Substitutions in a nanobody designed against the HIT-like protein CPn_0488

The target was the HIT-like protein CPn_0488/CP_0266/CPj0488/CpB0508 of Chlamydiaceae.

Target sequence: MTVFKQIIDGLIDCEKVFENENFIAIKDRFPQAPVHLLIIPKKPIPRFQDIPGDEMILMAEAGKIVQELAAEFGIADGYRVVINNGAEGGQAVFHLHIHLLGGRPLGAIA

Starting nanobody, numbered sequentially along the chain: EVQLAESGGGLVEPGGSLRLSCAASGRGLRELDYGWGRQAPGKQRELVATISSGGKPRYVDSVKGRFTISRDNAKNTVYLQMNSLKPEDTAVYYCNAFKIYGYLITYSSWGQGTQVTVSS

Co-folded model of the target and the binder:
């Protein structure tokens, strides 16, 4: 049971910058860049590694949402997309989510 | 450590009502958020209602208009008023105390549960 699941279920207030049938997008509470968004599938998939093969189409939809939000937030000319997978990859919430970062020159990958 | 004791479960006919209580004990009780989760046989436990430390209630769609969560900080008690009960509400109901920092649950404690059965 995660905070993302509670937001999706309406049990916690959170301003959503995007929502459709399969996704929400919200701002990170501790942003690491001037634009730091989280794109979150409503389906409770724990990790990127756990996406079933026949559901990988969700990632194509997420990619389109990234492009739309990057344009909306003025970062289409330079951003980074990050998916942390597992604790050693830096994942702290085990509900798949995609970081969209931009609005400044970004540093090293790791 | 926060400890939670649920009561008020029972057998009720469809359309009936029950009021669940959750007695909380420990430290920092007013600073916590609370919730009621439920677990039907063979299913995962899911929260259905929450109430923030500031007293703001929230509900999942399937219980909106039928369930009311409340908290009494003077008695350290959380309630769930359940009206218009349906057979699909049959489950063990658990009280939850939790704390959130950012998008992480940093504390969570559950009670032992109370059985609610909706059957004719």
């Amino acid at each position: 049971m995660t905070v993302f699941k509670q937001i999706i279920d309406g049990l916690i207030d959170c301003e959503k910058v995007f929502e459709n049938e399969n996704f929400i997008a919200i701002k990170d509470r501790f942003p690491q860049a001037p634009v730091h968004l989280l794109i979150i599938p409503k389906k409770p998939i724990p990790r990127f590694q756990d996406i079933p093969g026949d559901e990988m189409i969700l990632m194509a939809e997420a990619g389109k949402i990234v492009q739309e939000l990057a344009a909306e937030f003025g970062i289409a000319d330079g951003y980074r997309v990050v998916i942390n997978n597992g604790a050693e990859g830096g994942q702290a919430v085990f509900h798949l989510h995609i970081h969209l970062l931009g609005g400044r020159p970004l540093g090293a990958i790791a | 450590e926060v400890q939670l004791a649920e009561s008020g479960g029972g057998l009720v006919e469809p359309g009936g009502s029950l009021r669940l209580s959750c007695a909380a004990s420990g430290r920092g009780l007013r600073e916590l958020d609370y919730g009621w989760g439920r677990q039907a046989p063979g299913k995962q436990r899911e929260l259905v209602a929450t109430i923030s430390s500031g007293g703001k209630p929230r509900y999942v769609d399937s219980v909106k208009g039928r369930f009311t969560i409340s908290r009494d900080n003077a008695k350290n008690t959380v309630y769930l008023q359940m009206n218009s009960l349906k057979p699909e509400d049959t489950a063990v109901y658990y009280c939850n105390a939790f704390k959130i920092y950012g998008y992480l649950i940093t504390y969570s404690s559950w009670g032992q549960g109370t059985q609610v059965t909706v059957s004719s």

All structures and binding outcomes are computed predictions, and none was tested by experiment.

The first variant combined K56N in CDR2 with G102Y in CDR3. Binder Lys56 formed a salt bridge with target Asp13, and Gly102 grazed target Arg29 and Phe30. Relative to the reference (the best design so far, here the starting nanobody), predicted affinity was lowered. Asn56 kept a hydrogen bond to Asp13, while Tyr102 took over the Phe30 contact from binder Tyr101. Losing the charge pair or rearranging the loop could have been responsible.

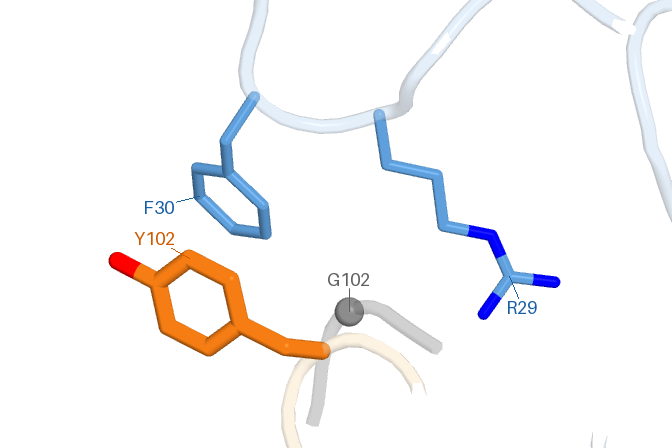
G102Y beside target Arg29 and Phe30, with the old side chain gray, the new one orange and target residues blue. Dashes in these pictures mark polar contacts in a single prediction; the description keeps to bonds found in a majority of the models.

Y103R and L104E altered CDR3. Binder Tyr103 nestled among target Phe4, Ile7, Cys14, Ile26, Asp28, Arg29 and Leu38 and hydrogen-bonded to the Lys27 backbone, whereas Leu104 only brushed target Val3 and Ala92. With both in place, the target was predicted to be engaged less well. Arg103 formed a salt bridge with Asp28 but lost Ile7, Cys14, Ile26 and the backbone bond, and Glu104 remained peripheral. The charge pair probably could not replace a ring in this largely hydrophobic pocket.

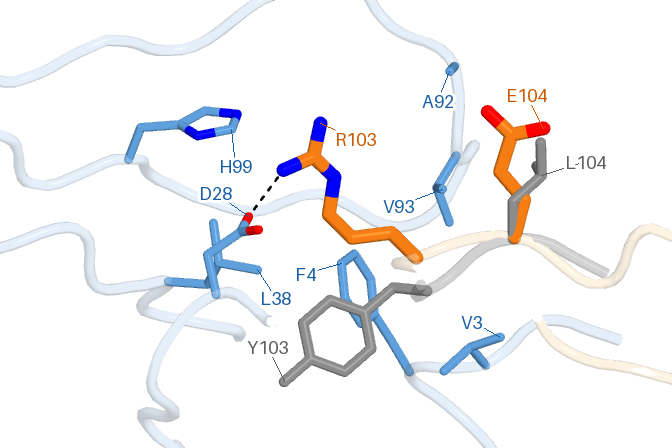
Y103R and L104E with target Val3, Phe4, Asp28, Leu38 and Ala92.

I100R and G102A replaced binder Ile100, which rested on target Val3 and Ile12, and the barely engaged Gly102. The computed binding call was a large loss. Arg100 kept both contacts and hydrogen-bonded to target Gln6, and Ala102 reached Phe30, so the local contacts did not explain the result. A charge beside nonpolar residues, or reduced backbone freedom without glycine, may have been costly.

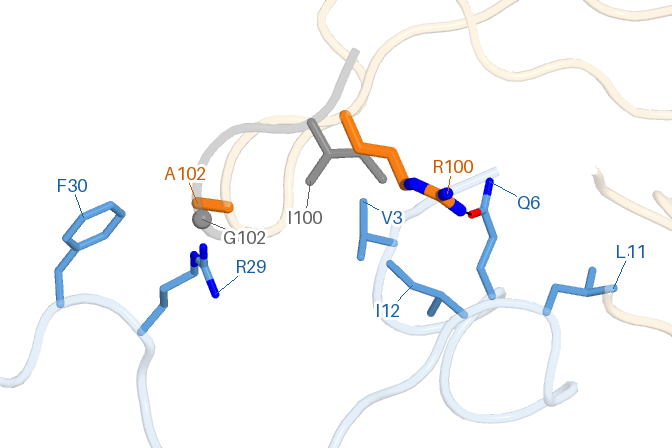
I100R and G102A with target Val3, Gln6, Ile12 and Phe30.

G102F was paired with I105V, which shortened a CDR3 side chain lying against target Thr2 and Val3. With these substitutions, predicted binding came out far weaker than for the reference. The variant could not be placed reliably on the target, leaving no contacts to interpret.

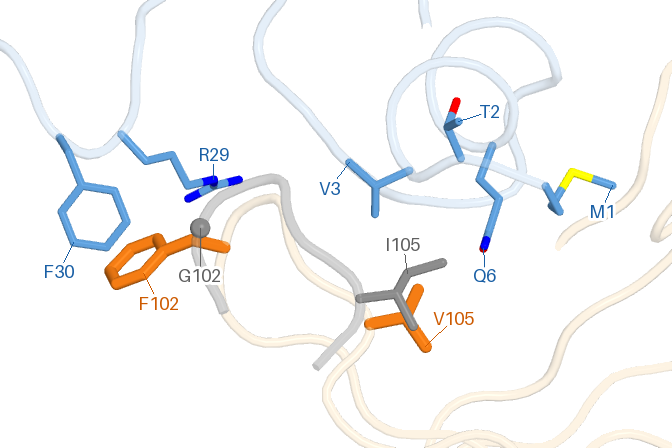
G102F and I105V with target Thr2, Val3, Arg29 and Phe30.

Y101V and Y103R removed the binder tyrosines that met target Phe30 and the pocket around Phe4, respectively. Carrying them, the nanobody was predicted to be a weaker binder. Val101 made no lasting contact, and Arg103 again paired with Asp28 while missing much of the pocket. Both had probably given up useful aromatic packing.

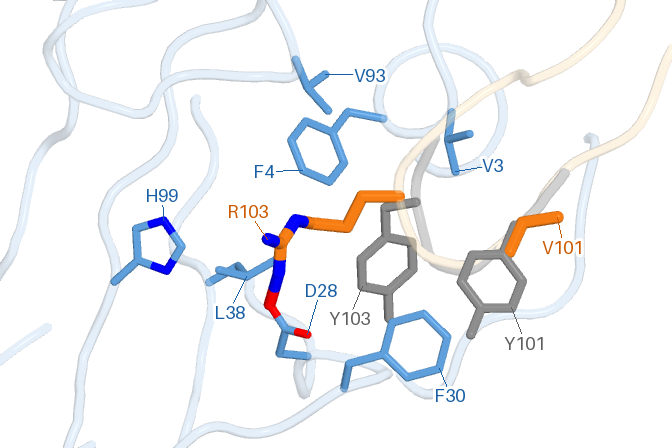
Y101V and Y103R with target Phe4, Asp28, Phe30 and Leu38.

Y101L and Y103G exchanged the same two tyrosines for leucine and glycine. Predicted affinity was greatly lowered, and no dependable binding pose emerged. Glycine would leave the pocket empty, a plausible cause, although the leucine may also have contributed.

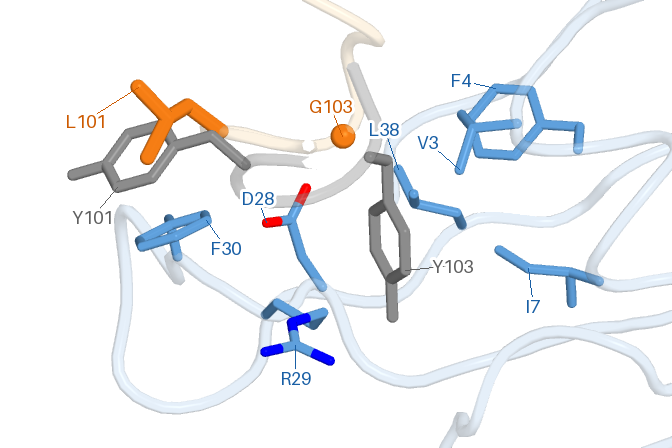
Y101L and Y103G with target Phe4, Ile7, Phe30 and Leu38.

T50I changed a CDR2 threonine that touched target Leu11 and hydrogen-bonded to its backbone, and I105W enlarged the binder residue beside target Thr2 and Val3. With the pair in place, modelled engagement was worse than for the reference. Ile50 retained Leu11 without the hydrogen bond, and Trp105 met Val3 and Gln6 but left Thr2. The bulky indole may have fitted poorly against this helix, but its effect was not isolated.

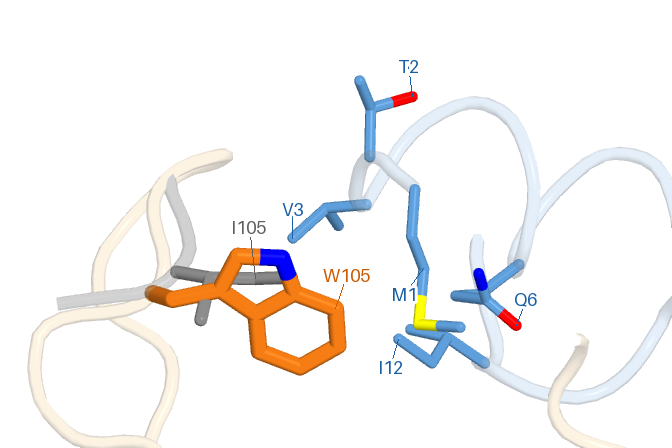
I105W with target Thr2, Val3 and Gln6.

R58L was combined with G102D. Binder Arg58, in CDR2, lay against target Leu11 and formed a salt bridge with Asp13, while Gly102 skirted Arg29 and Phe30. The predicted result was a large loss. Leu58 touched Leu11, Ile12 and Asp13 but offered no polar bond, and Asp102 sat close to target Asp28. Repulsion between those carboxylates probably compounded the loss of a partner for Asp13.

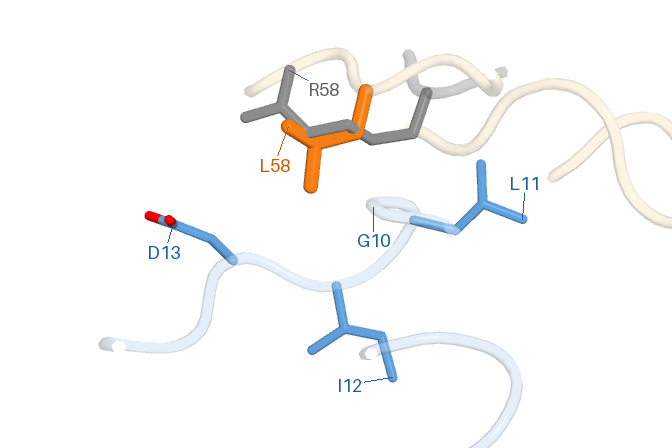
R58L with target Leu11, Ile12 and Asp13.

Y101F removed the hydroxyl from the binder ring beside target Phe30, and Y103K replaced the pocket tyrosine. Computed binding came out far weaker. Phe101 preserved its contact, whereas Lys103 paired with target Asp28 and touched Phe4 and Val93 but abandoned the rest of the pocket. This pointed to the lysine as the likelier cause.

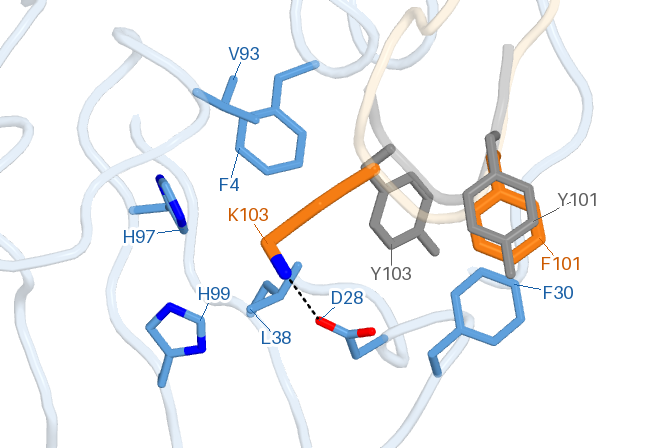
Y101F and Y103K with target Phe4, Asp28, Phe30 and Val93.

Y59D altered a CDR2 residue that skimmed target Asp9, Gly10 and Leu11, and Y103E made the pocket residue acidic. Carrying both, the nanobody was expected to bind more weakly than the reference. Asp59 stayed marginal. Glu103 kept target Phe4 and Leu38 and hydrogen-bonded to the Arg29 backbone, but it filled less of the pocket and was probably repelled by nearby Asp28.

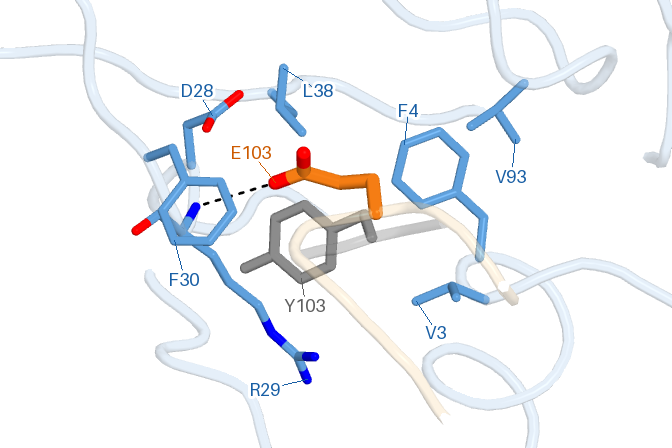
Y103E with target Phe4, Asp28, Arg29 and Leu38.

R58Y and Y101N replaced binder residues that engaged target Leu11 and Asp13, and target Phe30, respectively. Predicted affinity was lowered. Tyr58 lay along Leu11, Ile12 and Asp13 without a polar bond, Asn101 found no stable partner, and binder Tyr103 slipped away from target Ile7. Either substitution could have accounted for the decline.

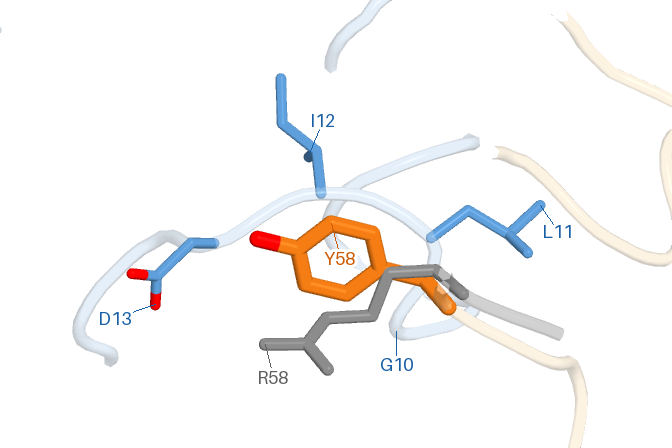
R58Y with target Leu11, Ile12 and Asp13.

T50M and R58H changed two CDR2 residues that contacted target Leu11, the arginine also pairing with Asp13. With these in place, the target was predicted to be engaged about as well as by the reference, which was retained. Met50 lost the backbone hydrogen bond but reached target Ile12, and His58 hydrogen-bonded to Asp13. Neither original polar interaction therefore appeared indispensable.

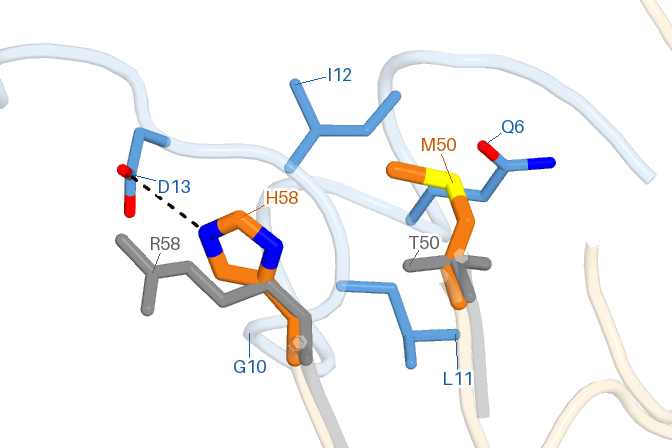
T50M and R58H with target Leu11, Ile12 and Asp13.

T50V and R58N placed smaller residues at the same sites beside target Leu11 and Asp13. The computed binding call was a gain, and this variant became the reference. Both new side chains touched Leu11, and Asn58 hydrogen-bonded to Asp13. With binder Lys56 still supplying a salt bridge, a compact neutral donor may have sufficed, while valine offered Leu11 a nonpolar surface of threonine's size. The contacts did not show which mattered more.

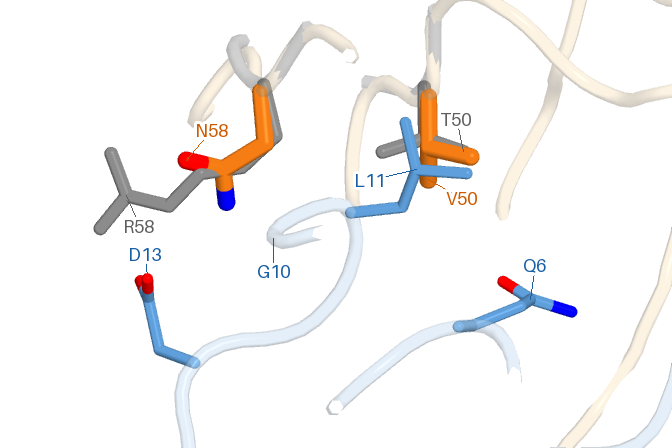
T50V and R58N with target Leu11 and Asp13.

I100Y and L104I were made on this background, where binder Ile100 touched only target Val3 and Leu104 grazed Val3, Ala92 and Val93. Predicted binding came out stronger, and both substitutions were carried forward into a new reference. Tyr100 spanned Val3 and Ile12, whereas Ile104 remained marginal. Broader coverage of this hydrophobic patch was a plausible explanation, although the tyrosine was not tested alone.

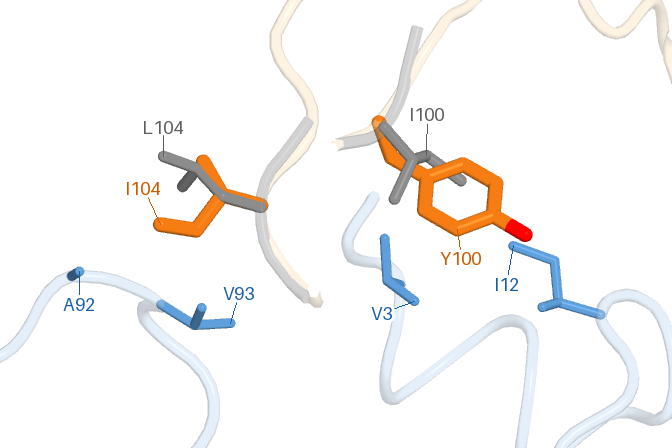
I100Y and L104I with target Val3, Ile12, Ala92 and Val93.

Y100L replaced the ring over target Val3 and Ile12, and S108N changed a CDR3 serine that brushed target Met1. Carrying them, the nanobody was predicted to be a weaker binder. Leu100 kept both partners, and Asn108 had no persistent contact. Binder Phe98 moved from target Gln6 to Ile12 and Tyr103 lost target Cys14, suggesting that the ring had helped to position the loop.

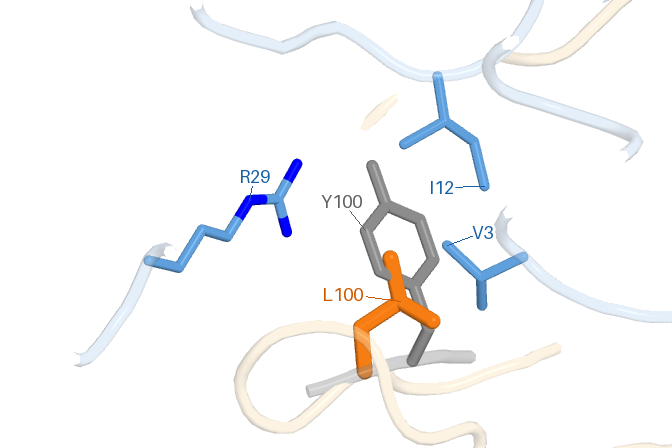
Y100L with target Val3, Ile12 and Arg29.

Y100D and Y103W altered the binder tyrosines on the Val3–Ile12 patch and in the target's pocket. Predicted affinity fell sharply, and the complex could not be modelled with confidence. Aspartate would suit the nonpolar patch poorly, and tryptophan may have been too large for the pocket.

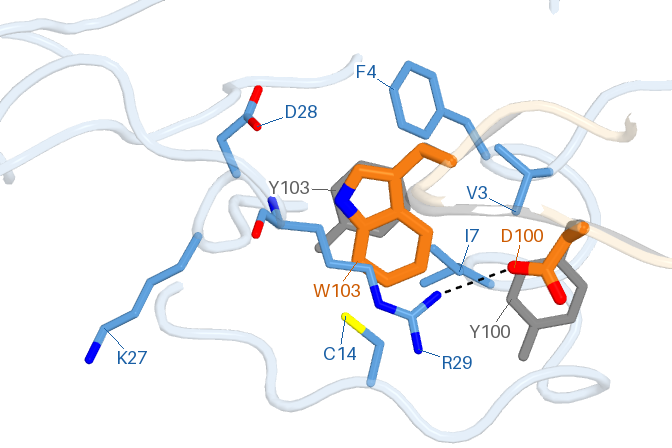
Y100D and Y103W with target Val3, Phe4, Ile7 and Cys14.

Y100L and Y101R removed the binder rings facing target Val3 and Ile12, and target Phe30. With both in place, modelled engagement was far worse than for the reference. The new residues kept those contacts, but binder Tyr103 lost target Cys14 and its bond to the Lys27 backbone. The changes appeared to have unsettled the neighboring pocket residue.

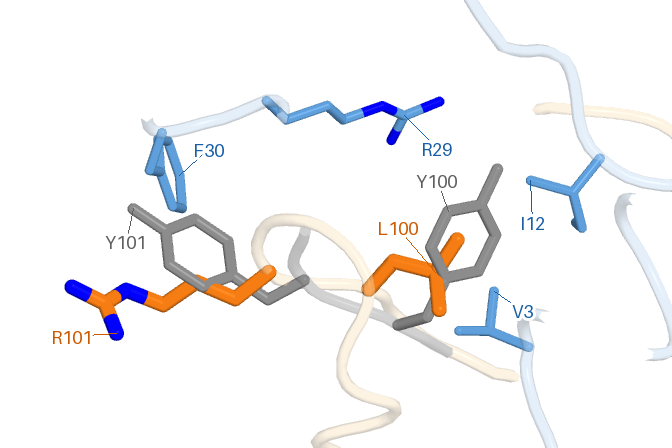
Y100L and Y101R with target Val3, Ile12 and Phe30.

I104Y and I105M replaced binder isoleucines that, respectively, skirted target Val3, Ala92 and Val93 and rested on Val3. The predicted outcome was a large loss. Tyr104 reached Ala92, but Met105 made no consistent contact, and binder Tyr103 again lost target Cys14. The new contact probably did not compensate for poorer packing at Val3 and in the pocket.

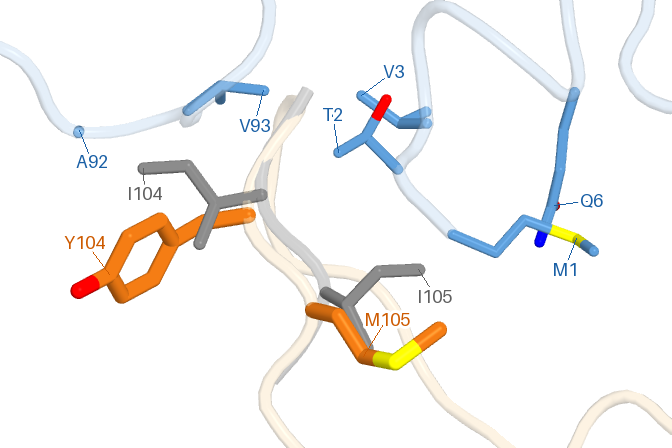
I104Y and I105M with target Val3, Ala92 and Val93.

G102I and Y103E changed the binder glycine near target Val3, Arg29 and Phe30 and the adjacent pocket tyrosine. Computed binding came out far weaker, with no trustworthy pose. A branched residue may have strained the loop, while glutamate would again bring a negative charge near target Asp28.

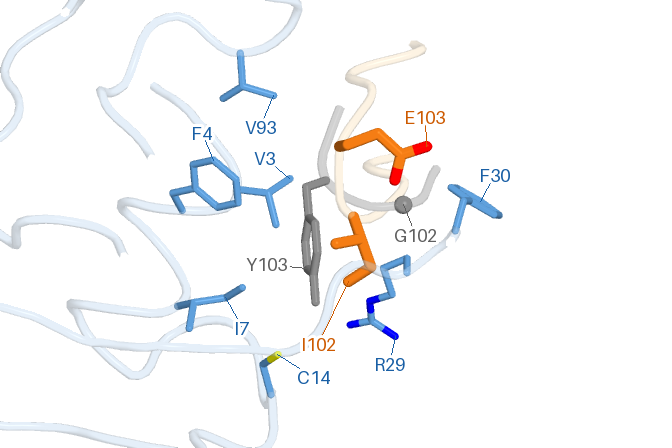
G102I and Y103E, laid onto the earlier design's pose, with target Phe4, Ile7, Arg29 and Phe30.

The best design overall carried T50V, R58N, I100Y and L104I. It had a confidently modelled interface and was predicted to bind better than the starting nanobody.

Final sequence: EVQLAESGGGLVEPGGSLRLSCAASGRGLRELDYGWGRQAPGKQRELVAVISSGGKPNYVDSVKGRFTISRDNAKNTVYLQMNSLKPEDTAVYYCNAFKYYGYIITYSSWGQGTQVTVSS

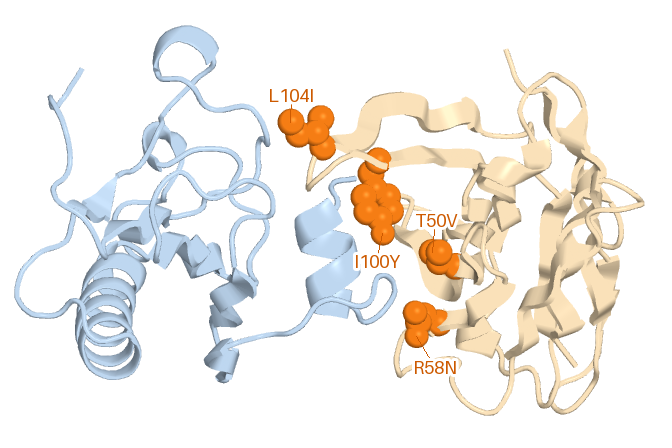
The final complex, with the target pale blue, the binder pale orange and side chains that differ from the start as orange spheres.

The predictions favored a binder centered on Tyr103, with its ring in the target pocket lined by Phe4, Ile7, Cys14, Ile26 and Leu38 and a hydrogen bond to the Lys27 backbone. Around it, they favored glycine at 102, tyrosine at 101 against target Phe30, tyrosine at 100 over target Val3 and Ile12, and isoleucine at 105 against Val3, with a modest aliphatic residue at 104. In CDR2, the preferred combination was a small nonpolar residue at 50 against target Leu11, with a compact hydrogen-bond donor at 58 and lysine at 56 serving target Asp13. Framework Leu47, Val60 and Trp110, together with CDR3 Phe98, completed the interface at target Met1, Gln6 and Leu11.

The predictions disfavored variants with a charged residue at 103, even one paired with target Asp28, as well as those with acids near Asp28, any replacement of Gly102, or no polar partner for Asp13 at 58. Because every variant carried two substitutions, these preferences remain inferences from paired changes.